Client: Two sequences open this discussion. The target is an acylphosphatase from Oscillospiraceae, possibly one domain of a longer protein: MPAASFLKDVYKIMRYRVKVTGMVQGVGFRYYVSQSAANLGLTGWVKNQWDASVSLEVQGSACKLEQFLKEVQYGNAFAQVDALDCKKIAEQPGESRFEIIR
The binder is a nanobody of 117 residues, numbered sequentially along the chain, and it starts as: QVQLVESGGGLVQAGDSLRLSCAASGRTFIIDEMGWFRQAPGKERERVASIRVRSGKTDYADSVKGRFTISRDNAKRTLYLQMNTLKPEDTAVYYCAAMSGGGTKYWGQGTQVTVSS

Backbone model:
Amino acid sequence: MPAASFLKDVYKIMRYRVKVTGMVQGVGFRYYVSQSAANLGLTGWVKNQWDASVSLEVQGSACKLEQFLKEVQYGNAFAQVDALDCKKIAEQPGESRFEIIR
Amino acid sequence: QVQLVESGGGLVQAGDSLRLSCAASGRTFIIDEMGWFRQAPGKERERVASIRVRSGKTDYADSVKGRFTISRDNAKRTLYLQMNTLKPEDTAVYYCAAMSGGGTKYWGQGTQVTVSS
Repeated sequence: MPAASFLKDVYKIMRYRVKVTGMVQGVGFRYYVSQSAANLGLTGWVKNQWDASVSLEVQGSACKLEQFLKEVQYGNAFAQVDALDCKKIAEQPGESRFEIIR
Repeated sequence: QVQLVESGGGLVQAGDSLRLSCAASGRTFIIDEMGWFRQAPGKERERVASIRVRSGKTDYADSVKGRFTISRDNAKRTLYLQMNTLKPEDTAVYYCAAMSGGGTKYWGQGTQVTVSS
């Protein structure tokens, strides 16, 4: 059986701040992001910015975060994602949902 | 659909205060965020201050922190900018703006603020 410390690394909780640039507002992108996060069991938030970008914070296991970032990069049928700017940040204990901030 | 009309601009001396108002009218949409932007001659428009309508959370440009205060009167659909300790570099046309839930942005016509030394 694998060592307990090895399995602990797979389940480590991490948090990212992500800025998404491109044609990402007014195309259902925040809803797409929120559904993707919820399906992967991730928590955080997503909001539109005045500079036409979308900002988000997302928290969960490293493997689910990796999959989530690939889905965000790919985008939905209507969005064109030009770039992601990801920054690791401190986790927030007790966060239980992923929200679209209005 | 949403019409924004600024007022309260004018000519003042450095160190003076001025209060800008922005009246919102027209069809009611869910507005997520409102803000004040400014543009000086030959410069790009910059964000001065913004407020999230639901939470009341504010954000300010570094150049105005501690001097300007954004606030909103929900009952009157009016956005305010209290500008204290005005400097000549605050001279600009000031614009009220609103952003809807889908990202649509509405802009006012602007009001001139001129600060002489």
Which surface does it address?

Consultant: A patch centred on the target's Trp50, in a loop. Around it lie Arg30 in a helix, Lys47, Asn48, Gln49 and Ala52 in strands, and Gln25, Gly26, Asp51, Ile101 and Arg102 in loops. In the starting model, binder Glu33 (CDR1) hydrogen-bonds to Trp50, and Phe37 (framework), Ala97 and Met99 (both CDR3) pack against it. Binder Lys105 (CDR3) touches Trp50 too and hydrogen-bonds to Gln25. Arg52 (CDR2) and Asp32 (CDR1) reach the Ile101 and Arg102 end. Both the structures and the binding verdicts here are computed from predicted interfaces; nothing is measured.

Client: Take Gly35→Glu in CDR1, Arg52→Leu in CDR2 and Gly103→Arg in CDR3. How does this variant compare with the incumbent in affinity for the target?

Consultant: It is predicted to fall short, so the incumbent stays. Arg52 had packed on the target's Ile101 and hydrogen-bonded through its side chain to the backbone of Arg102, while Gly35 lightly touched Trp50 and Gly103 touched Gln25 and Asn48. The model finds no dependable placement for the variant, so its new contacts can't be read. Added bulk at the two glycines may be part of the problem, but the three mutations can't be separated.

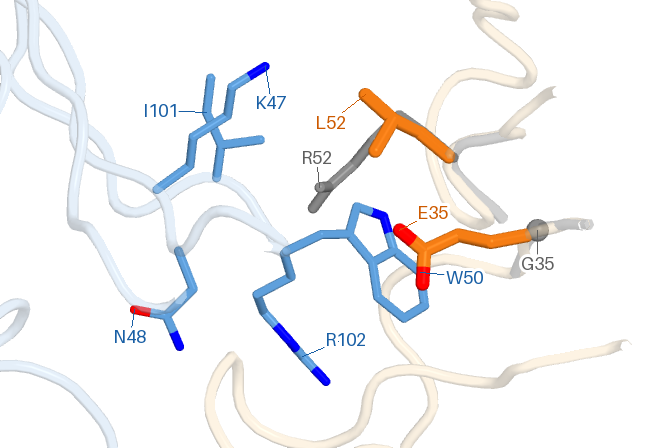
Arg52→Leu and Gly35→Glu laid onto the earlier design's pose, with the old side chains gray, the new ones orange and target residues Lys47, Asn48, Trp50, Ile101 and Arg102 blue. These views use one predicted model apiece and draw its polar contacts as dashes; the text follows the consensus of the predictions, so the two can differ.

Client: Do Gly101→Ala and Gly103→Val, both in CDR3, improve or worsen binding to the target?

Consultant: They worsen it, by prediction, and the incumbent is unchanged. The backbone of Gly101 had hydrogen-bonded to the target's Arg30, and Gly103 sat lightly against Gln25 and Asn48. The variant's binding mode is too uncertain to show what replaces them. Valine is much larger than glycine, so crowding at 103 is a plausible inference, not an isolated cause.

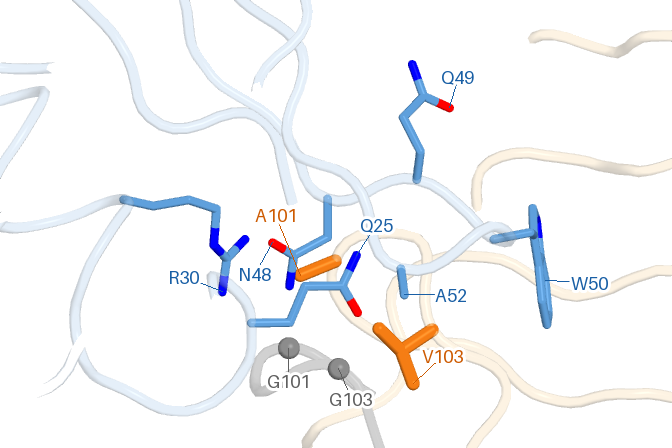
Gly101→Ala and Gly103→Val laid onto the earlier design's pose, near target residues Gln25, Arg30, Asn48, Gln49, Trp50 and Ala52.

Client: Where does the variant with Gly35→Ser in CDR1 and Arg54→Lys in CDR2 land relative to the incumbent?

Consultant: Below it, according to the model, so neither mutation is kept. Arg54 is an awkward starting residue: its positive charge lies close to the target's Arg102. Lysine is positive as well, so the swap presumably does nothing to relieve that repulsion. The prediction gives no trustworthy arrangement for the variant, and the part played by Ser35, next to Trp50, stays unknown.

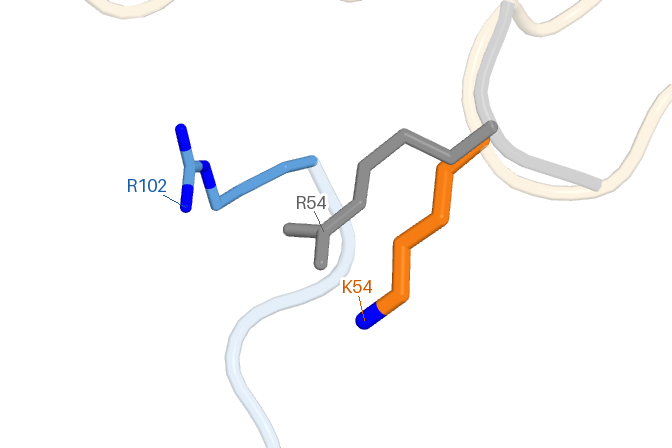
Arg54→Lys laid onto the earlier design's pose, facing the target's Arg102.

Client: If Glu33→Met in CDR1 and Met99→Leu in CDR3 were adopted, would they be worth keeping for binding?

Consultant: No, binding is expected to decline, and the incumbent stands. Glu33 had both packed on the target's Trp50 and hydrogen-bonded to it; Met99 had packed on Asn48 and Trp50. Methionine at 33 can still offer a greasy surface but can't replace the hydrogen bond, which may contribute to the loss. With no reliable model of the new interface, the effect of Leu99 can't be told apart.

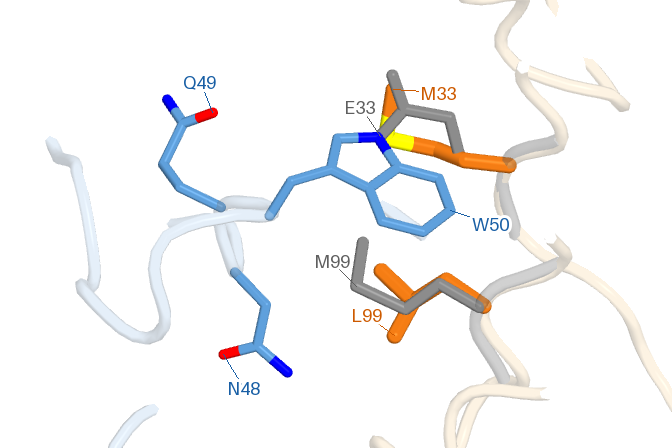
Met99→Leu and Glu33→Met laid onto the earlier design's pose, near target residues Asn48, Gln49 and Trp50.

Client: Is complex formation favoured or disfavoured by Asp32→Glu and Glu33→Gln in CDR1, together with Arg54→Tyr in CDR2?

Consultant: Strongly favoured, in the prediction, and this variant becomes the incumbent. Glu32 now forms salt bridges with the target's Arg30 and Arg102, where Asp32 only packed on Arg102. Gln33 keeps its contacts with Trp50 and adds a side-chain hydrogen bond to the backbone of Asn48. Tyr54 packs on Arg102, where Arg54 had set like charge against it. Elsewhere, Arg52 shifts its hydrogen bond from the backbone of Arg102 to that of Asn48, and Ser50 now packs on Trp50. Better charge matching around the two arginines is a reasonable inference, though the gain belongs to the trio.

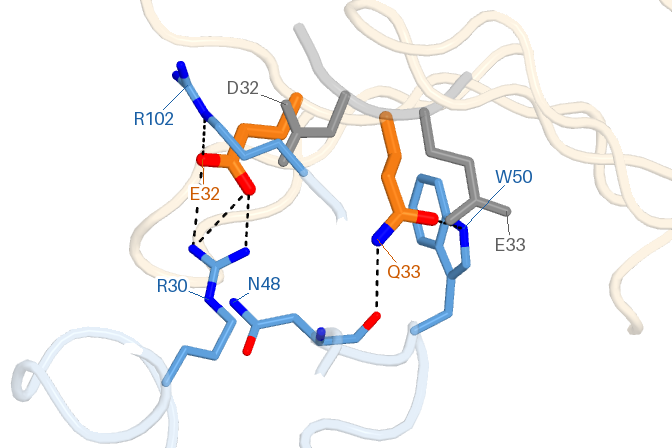
Glu33→Gln and Asp32→Glu, near target residues Arg30, Asn48, Trp50 and Arg102.

Client: Starting from that design, how does the variant with Glu32→Tyr, Gln33→Pro and Ala97→Tyr compare in affinity?

Consultant: It falls far short of the incumbent in the prediction, and nothing carries forward. Glu32 had bridged the target's Arg30 and Arg102, Gln33 had hydrogen-bonded to Trp50 and the Asn48 backbone, and Ala97 in CDR3 had packed on Trp50. Tyrosine brings no negative charge to 32, so losing the salt bridges probably hurts. The variant's own contacts can't be modelled with confidence, and the mutations are not separable.

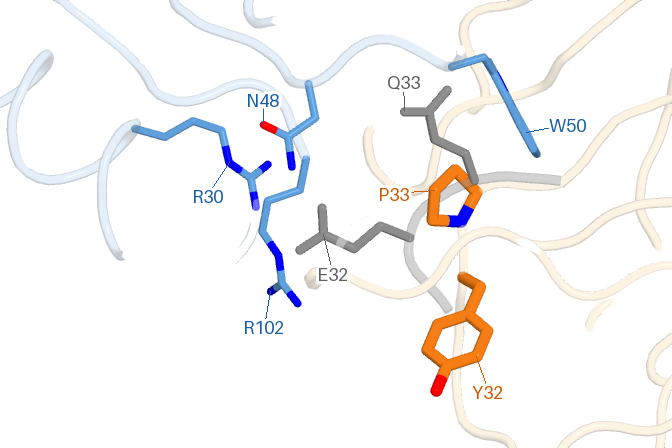
Gln33→Pro and Glu32→Tyr laid onto the earlier design's pose, near target residues Arg30, Asn48, Trp50 and Arg102.

Client: Can you tell me whether Gly35→Arg in CDR1, with Ser50→Asp and Arg52→Asp in CDR2, improves or worsens binding?

Consultant: It worsens binding by a wide margin, as modelled; the incumbent remains. Arg52 sat near the target's like-charged Lys47, yet it packed on Lys47, Ile101 and Arg102 and hydrogen-bonded to the backbone of Asn48. Aspartate would suit the charge of Lys47 but is much shorter, so lost packing may outweigh that benefit. Ser50 had packed on Trp50, and Gly35 had only grazed it. No clear interface emerges for the variant to settle the matter.

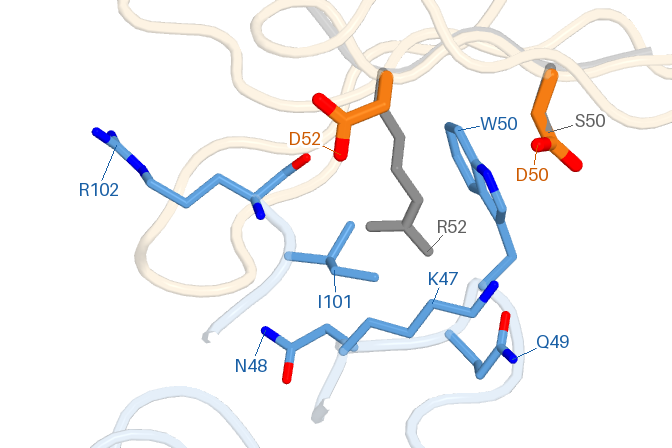
Arg52→Asp and Ser50→Asp laid onto the earlier design's pose, near target residues Lys47, Asn48, Gln49, Trp50, Ile101 and Arg102.

Client: Where does the variant with Arg52→Phe in CDR2, plus Gly101→Asp and Lys105→Arg in CDR3, land relative to the incumbent?

Consultant: Above it, the model predicts, and it takes over as the incumbent. Phe52 keeps the packing on the target's Lys47, Ile101 and Arg102 without placing a positive charge beside Lys47, though it gives up the hydrogen bond to Asn48. Arg105 still packs on Trp50 and now hydrogen-bonds to Gln25 and to the backbones of Gln49 and Trp50. At 101, the binder's backbone hydrogen bond moves from Asn48 to Arg30. Ser55 gains hydrogen bonds to the Arg102 backbone, while Glu32 loses its bridge to Arg102 but keeps the one to Arg30. The richer bonding by Arg105 may help, but the three mutations arrive together.

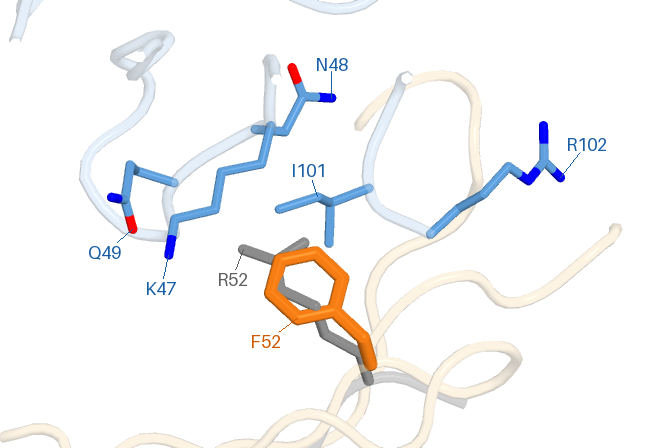
Arg52→Phe, near target residues Lys47, Asn48, Gln49, Ile101 and Arg102.

Client: If Phe52→Trp in CDR2 and Arg105→Ile in CDR3 were adopted, would they be worth keeping?

Consultant: No, predicted binding drops heavily, and the incumbent holds. Trp52 packs on the same target residues as Phe52: Lys47, Ile101 and Arg102. Ile105 still packs on Trp50 but loses every hydrogen bond that Arg105 made to Gln25, Gln49 and Trp50. That loss of polar contact is the likelier culprit, though Trp52 isn't cleared. Gln33 also loses its bond to the Asn48 backbone, while Glu32 regains its bridge to Arg102.

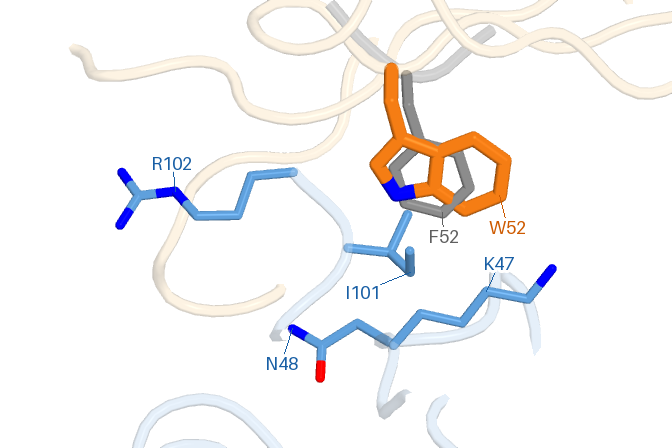
Phe52→Trp, near target residues Lys47, Asn48, Ile101 and Arg102.

Client: Is complex formation favoured or disfavoured by Gln33→Asp in CDR1 and Ser55→Leu in CDR2?

Consultant: Strongly disfavoured, by the computed verdict, so the incumbent keeps both original residues. Gln33 hydrogen-bonds to the target's Trp50 and to the Asn48 backbone, and Ser55 bonds to the Arg102 backbone through both its side chain and its own backbone. Leucine has no polar side-chain group to replace serine's, which may matter. The variant's interface is poorly defined, and either mutation could be responsible.

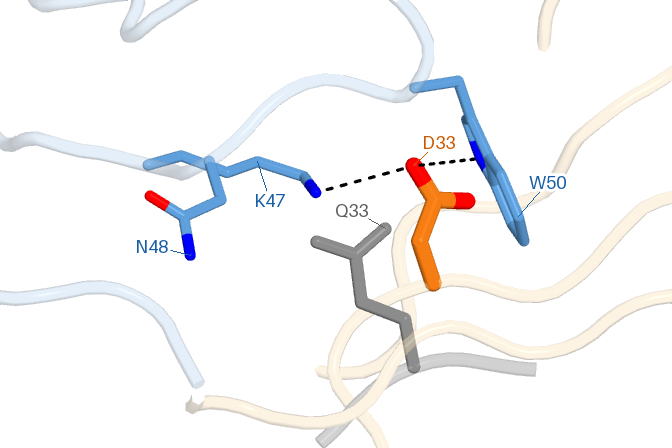
Gln33→Asp, near target residues Lys47, Asn48 and Trp50.

Client: How does the variant with Glu32→Asp and Gln33→Asp in CDR1 and Phe52→Glu in CDR2 compare with the incumbent?

Consultant: It is predicted to be far weaker, and the incumbent stays. Glu32 had bridged the target's Arg30, Gln33 had bonded to Trp50 and Asn48, and Phe52 had packed on Lys47, Ile101 and Arg102. All three replacements are acidic, facing a site with several positive residues, so negative charge alone evidently isn't enough. Glutamate lacks phenylalanine's apolar ring, a possible reason for the decline. The model does not resolve which contacts survive.

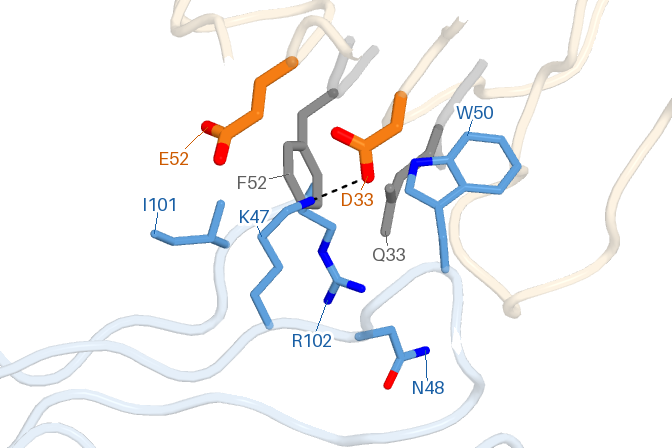
Phe52→Glu and Gln33→Asp, near target residues Lys47, Asn48, Trp50, Ile101 and Arg102.

Client: Do Met34→Ser in CDR1 and Phe52→His in CDR2 improve or worsen binding?

Consultant: They worsen it, in the model's estimate, and are not kept. The contacts offer little explanation. His52 packs on the same target residues as Phe52, namely Lys47, Ile101 and Arg102, and Ser34 touches Trp50 as lightly as Met34 did. Glu32 even regains its salt bridge with Arg102. The cause is left open.

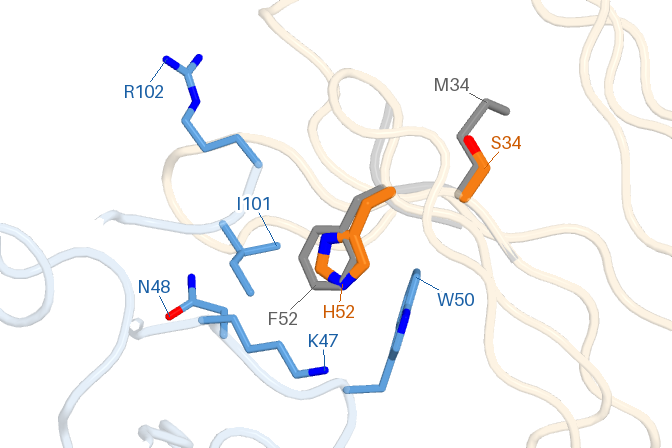
Phe52→His and Met34→Ser, near target residues Lys47, Asn48, Trp50, Ile101 and Arg102.

Client: Where does the variant with Glu32→Asn in CDR1, Phe52→Pro in CDR2 and Asp101→Glu in CDR3 land?

Consultant: Far below the incumbent, by prediction, so the incumbent is retained. Asn32 trades the salt bridge to the target's Arg30 for packing on Arg102 and a side-chain hydrogen bond to its backbone. Pro52 loses contact with the target altogether. Glu101 does gain a salt bridge with Arg30 and a backbone hydrogen bond to Asn48, but Tyr54 and Ser55 lose their contacts with Arg102. The missing aromatic packing at 52 probably costs more than Glu101 returns, although the mutations weren't separated.

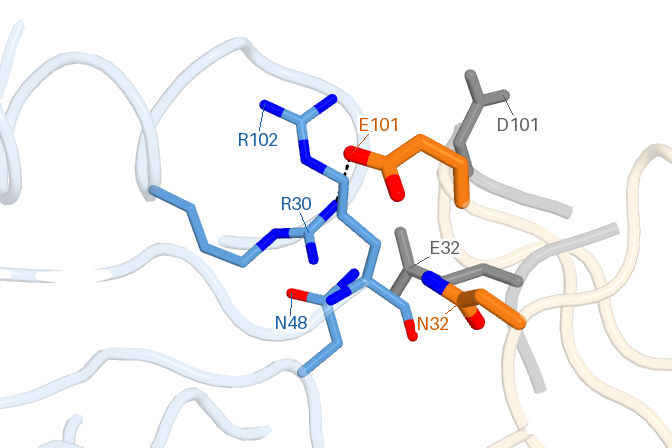
Asp101→Glu and Glu32→Asn, near target residues Arg30, Asn48 and Arg102.

Client: If Gly35→Lys in CDR1, Phe52→Leu in CDR2 and Arg105→Leu in CDR3 were adopted, would binding benefit?

Consultant: No, a large decline is expected, and the incumbent continues. Arg105 had hydrogen-bonded to the target's Gln25 and the backbones of Gln49 and Trp50; leucine can't form such side-chain bonds. That is a sensible partial explanation. Leu52 is apolar but lacks the ring that packed on Lys47, Ile101 and Arg102, and Lys35 adds bulk beside Trp50. The predicted placement is too unsure to divide the blame.

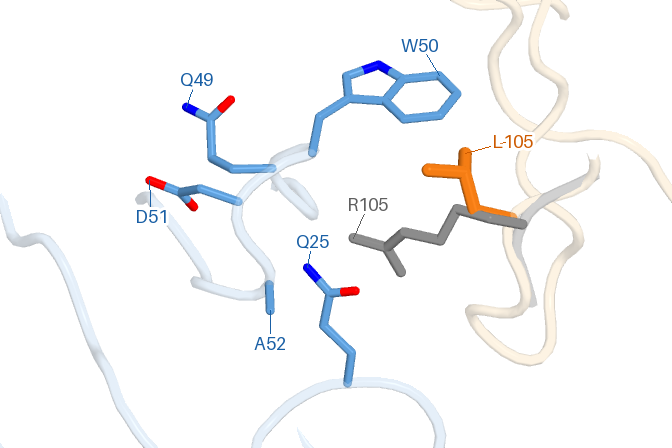
Arg105→Leu laid onto the earlier design's pose, near target residues Gln25, Gln49, Trp50, Asp51 and Ala52.

Client: Is complex formation favoured or disfavoured by Tyr54→Asn in CDR2 with Ala97→Val and Ala98→Met in CDR3?

Consultant: Disfavoured, the prediction says, so the incumbent is unchanged. Asn54 still packs on the target's Arg102, Val97 still packs on Trp50, and Met98 makes the same light contact with Trp50 as Ala98. Binder Arg47, in the framework, even begins packing on Trp50. These contacts don't explain the decline, and no single mutation can be blamed.

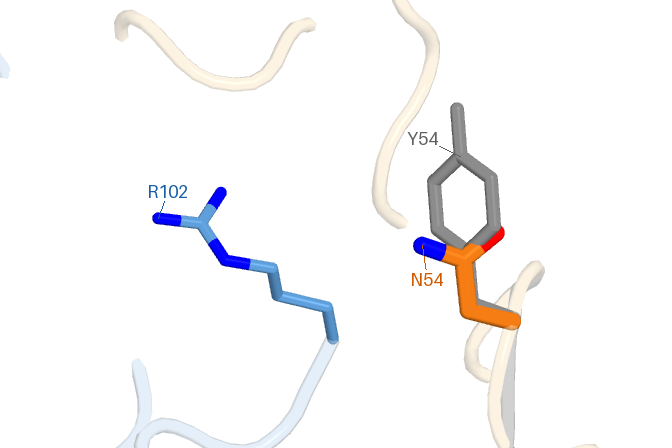
Tyr54→Asn, near the target's Arg102.

Client: How does the variant with Phe52→His in CDR2, and Ala98→Pro and Gly103→Ser in CDR3, compare in affinity?

Consultant: It trails the incumbent by a large predicted margin and is dropped. Phe52 had packed on the target's Lys47, Ile101 and Arg102, while Ala98 and Gly103 made only slight contact with Trp50 and Gln25 respectively. Proline restricts a backbone, so Pro98 may disturb the CDR3 loop. That remains conjecture, as the model yields no firm interface.

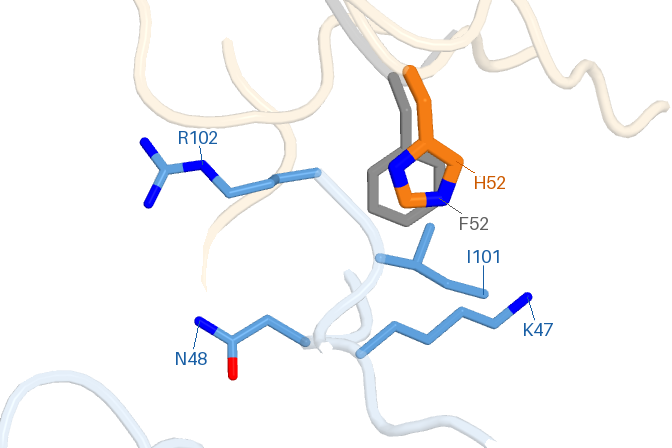
Phe52→His laid onto the earlier design's pose, near target residues Lys47, Asn48, Ile101 and Arg102.

Client: Do Gln33→Phe in CDR1 and Gly102→Ser and Gly103→Gln in CDR3 improve or worsen binding?

Consultant: They worsen it greatly, as predicted, and the incumbent keeps its residues. Gln33 had packed on the target's Trp50 while hydrogen-bonding to it and to the Asn48 backbone. Phenylalanine could stack but has no side-chain group to restore those bonds, a likely contributor. Gly102 and Gly103 had been in light contact around Gln25. What the new loop does is not discernible.

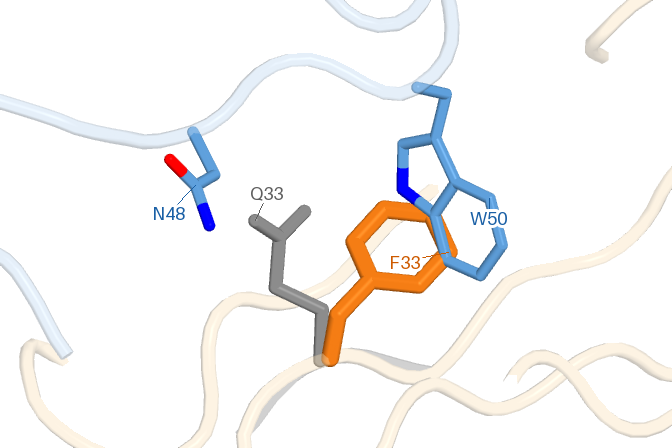
Gln33→Phe laid onto the earlier design's pose, near target residues Asn48 and Trp50.

Client: Where does the variant with Ser100→Asp and Gly102→Gln, both in CDR3, land relative to the incumbent?

Consultant: Above it, in the prediction, and it becomes the new incumbent. The mutated residues themselves show little change: Asp100, like Ser100, makes no lasting contact with the target, and Gln102 touches Gln25 and Gly26 as lightly as glycine did. The visible difference is in CDR1, where Glu32 recovers its salt bridge with Arg102 alongside the one to Arg30. That may help, but how the CDR3 mutations would bring it about isn't shown.

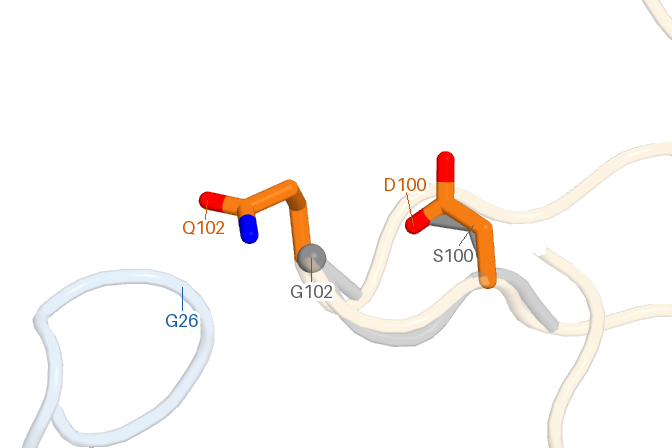
Gly102→Gln and Ser100→Asp, near the target's Gly26.

Client: If Glu32→Ser in CDR1, with Gln102→Gly and Arg105→Ala in CDR3, were adopted, would the variant be worth keeping?

Consultant: No, predicted binding falls sharply, and the incumbent remains. Ser32 only brushes the target's Arg102, giving up the bridges to Arg30 and Arg102, and Ala105 loses all lasting contact with Gln25, Gln49 and Trp50. Gly102 touches the target much as Gln102 did. Asp101 gains a salt bridge with Arg30 and a backbone hydrogen bond to Asn48, evidently not enough to compensate. Losing charged side chains at 32 and 105 together is the probable reason.

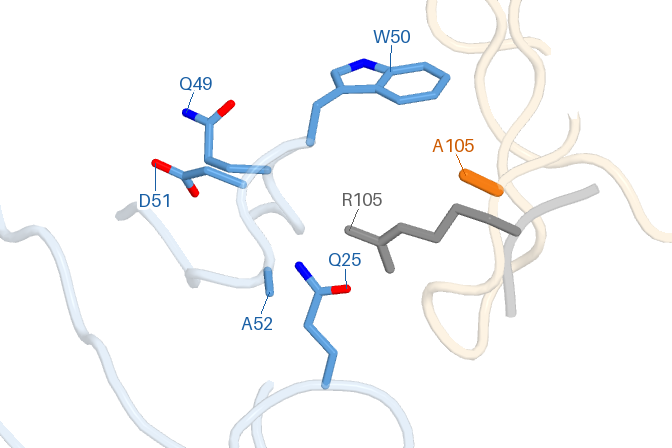
Arg105→Ala, near target residues Gln25, Gln49, Trp50, Asp51 and Ala52.

Client: Which design is best overall, and how does it differ from the start?

Consultant: The incumbent carrying Ser100→Asp and Gly102→Gln is the best, and its predicted binding is far better than the start's. It also holds Asp32→Glu, Glu33→Gln, Arg52→Phe, Arg54→Tyr, Gly101→Asp and Lys105→Arg. Its sequence is: QVQLVESGGGLVQAGDSLRLSCAASGRTFIIEQMGWFRQAPGKERERVASIFVYSGKTDYADSVKGRFTISRDNAKRTLYLQMNTLKPEDTAVYYCAAMDDQGTRYWGQGTQVTVSS

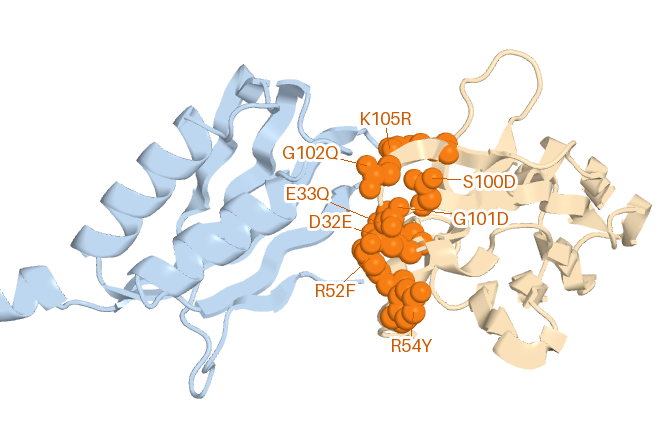
The whole final complex, with the target pale blue, the binder pale orange and the side chains that differ from the start shown as orange spheres.

Client: What, then, does this target want from a binder?

Consultant: The predictions favor a polar, well-matched contact around Trp50, flanked by negative charge and aromatic packing. At 32, a glutamate suits Arg30 and Arg102; the designs with aspartate, asparagine, serine or tyrosine there all rank lower. At 33, glutamine can pack on Trp50 and hydrogen-bond to it and to Asn48, and no other residue tried matches it. At 105, arginine's hydrogen bonds look valuable, since isoleucine, leucine and alanine each appear only in much weaker variants.

At 52, phenylalanine is the favored packing residue against Lys47, Ile101 and Arg102, but tryptophan and histidine make the same contacts in losing variants, so contact alone doesn't guarantee success. At 54, tyrosine is preferable to a positive residue facing Arg102. Ser55 is best left to bond with the Arg102 backbone, and the small Ala97 and the Met99 beside Trp50 are also best left alone.

Avoid side chains at Gly35 and Gly103: every variant that adds one loses, though always with other mutations present. Aspartate at 101 belongs to the best design, but the gain can't be assigned to it, and the benefit of Asp100 and Gln102 is likewise shared and only partly explained. Most of these lessons come from combined mutations, so they are best treated as predicted preferences to test one at a time.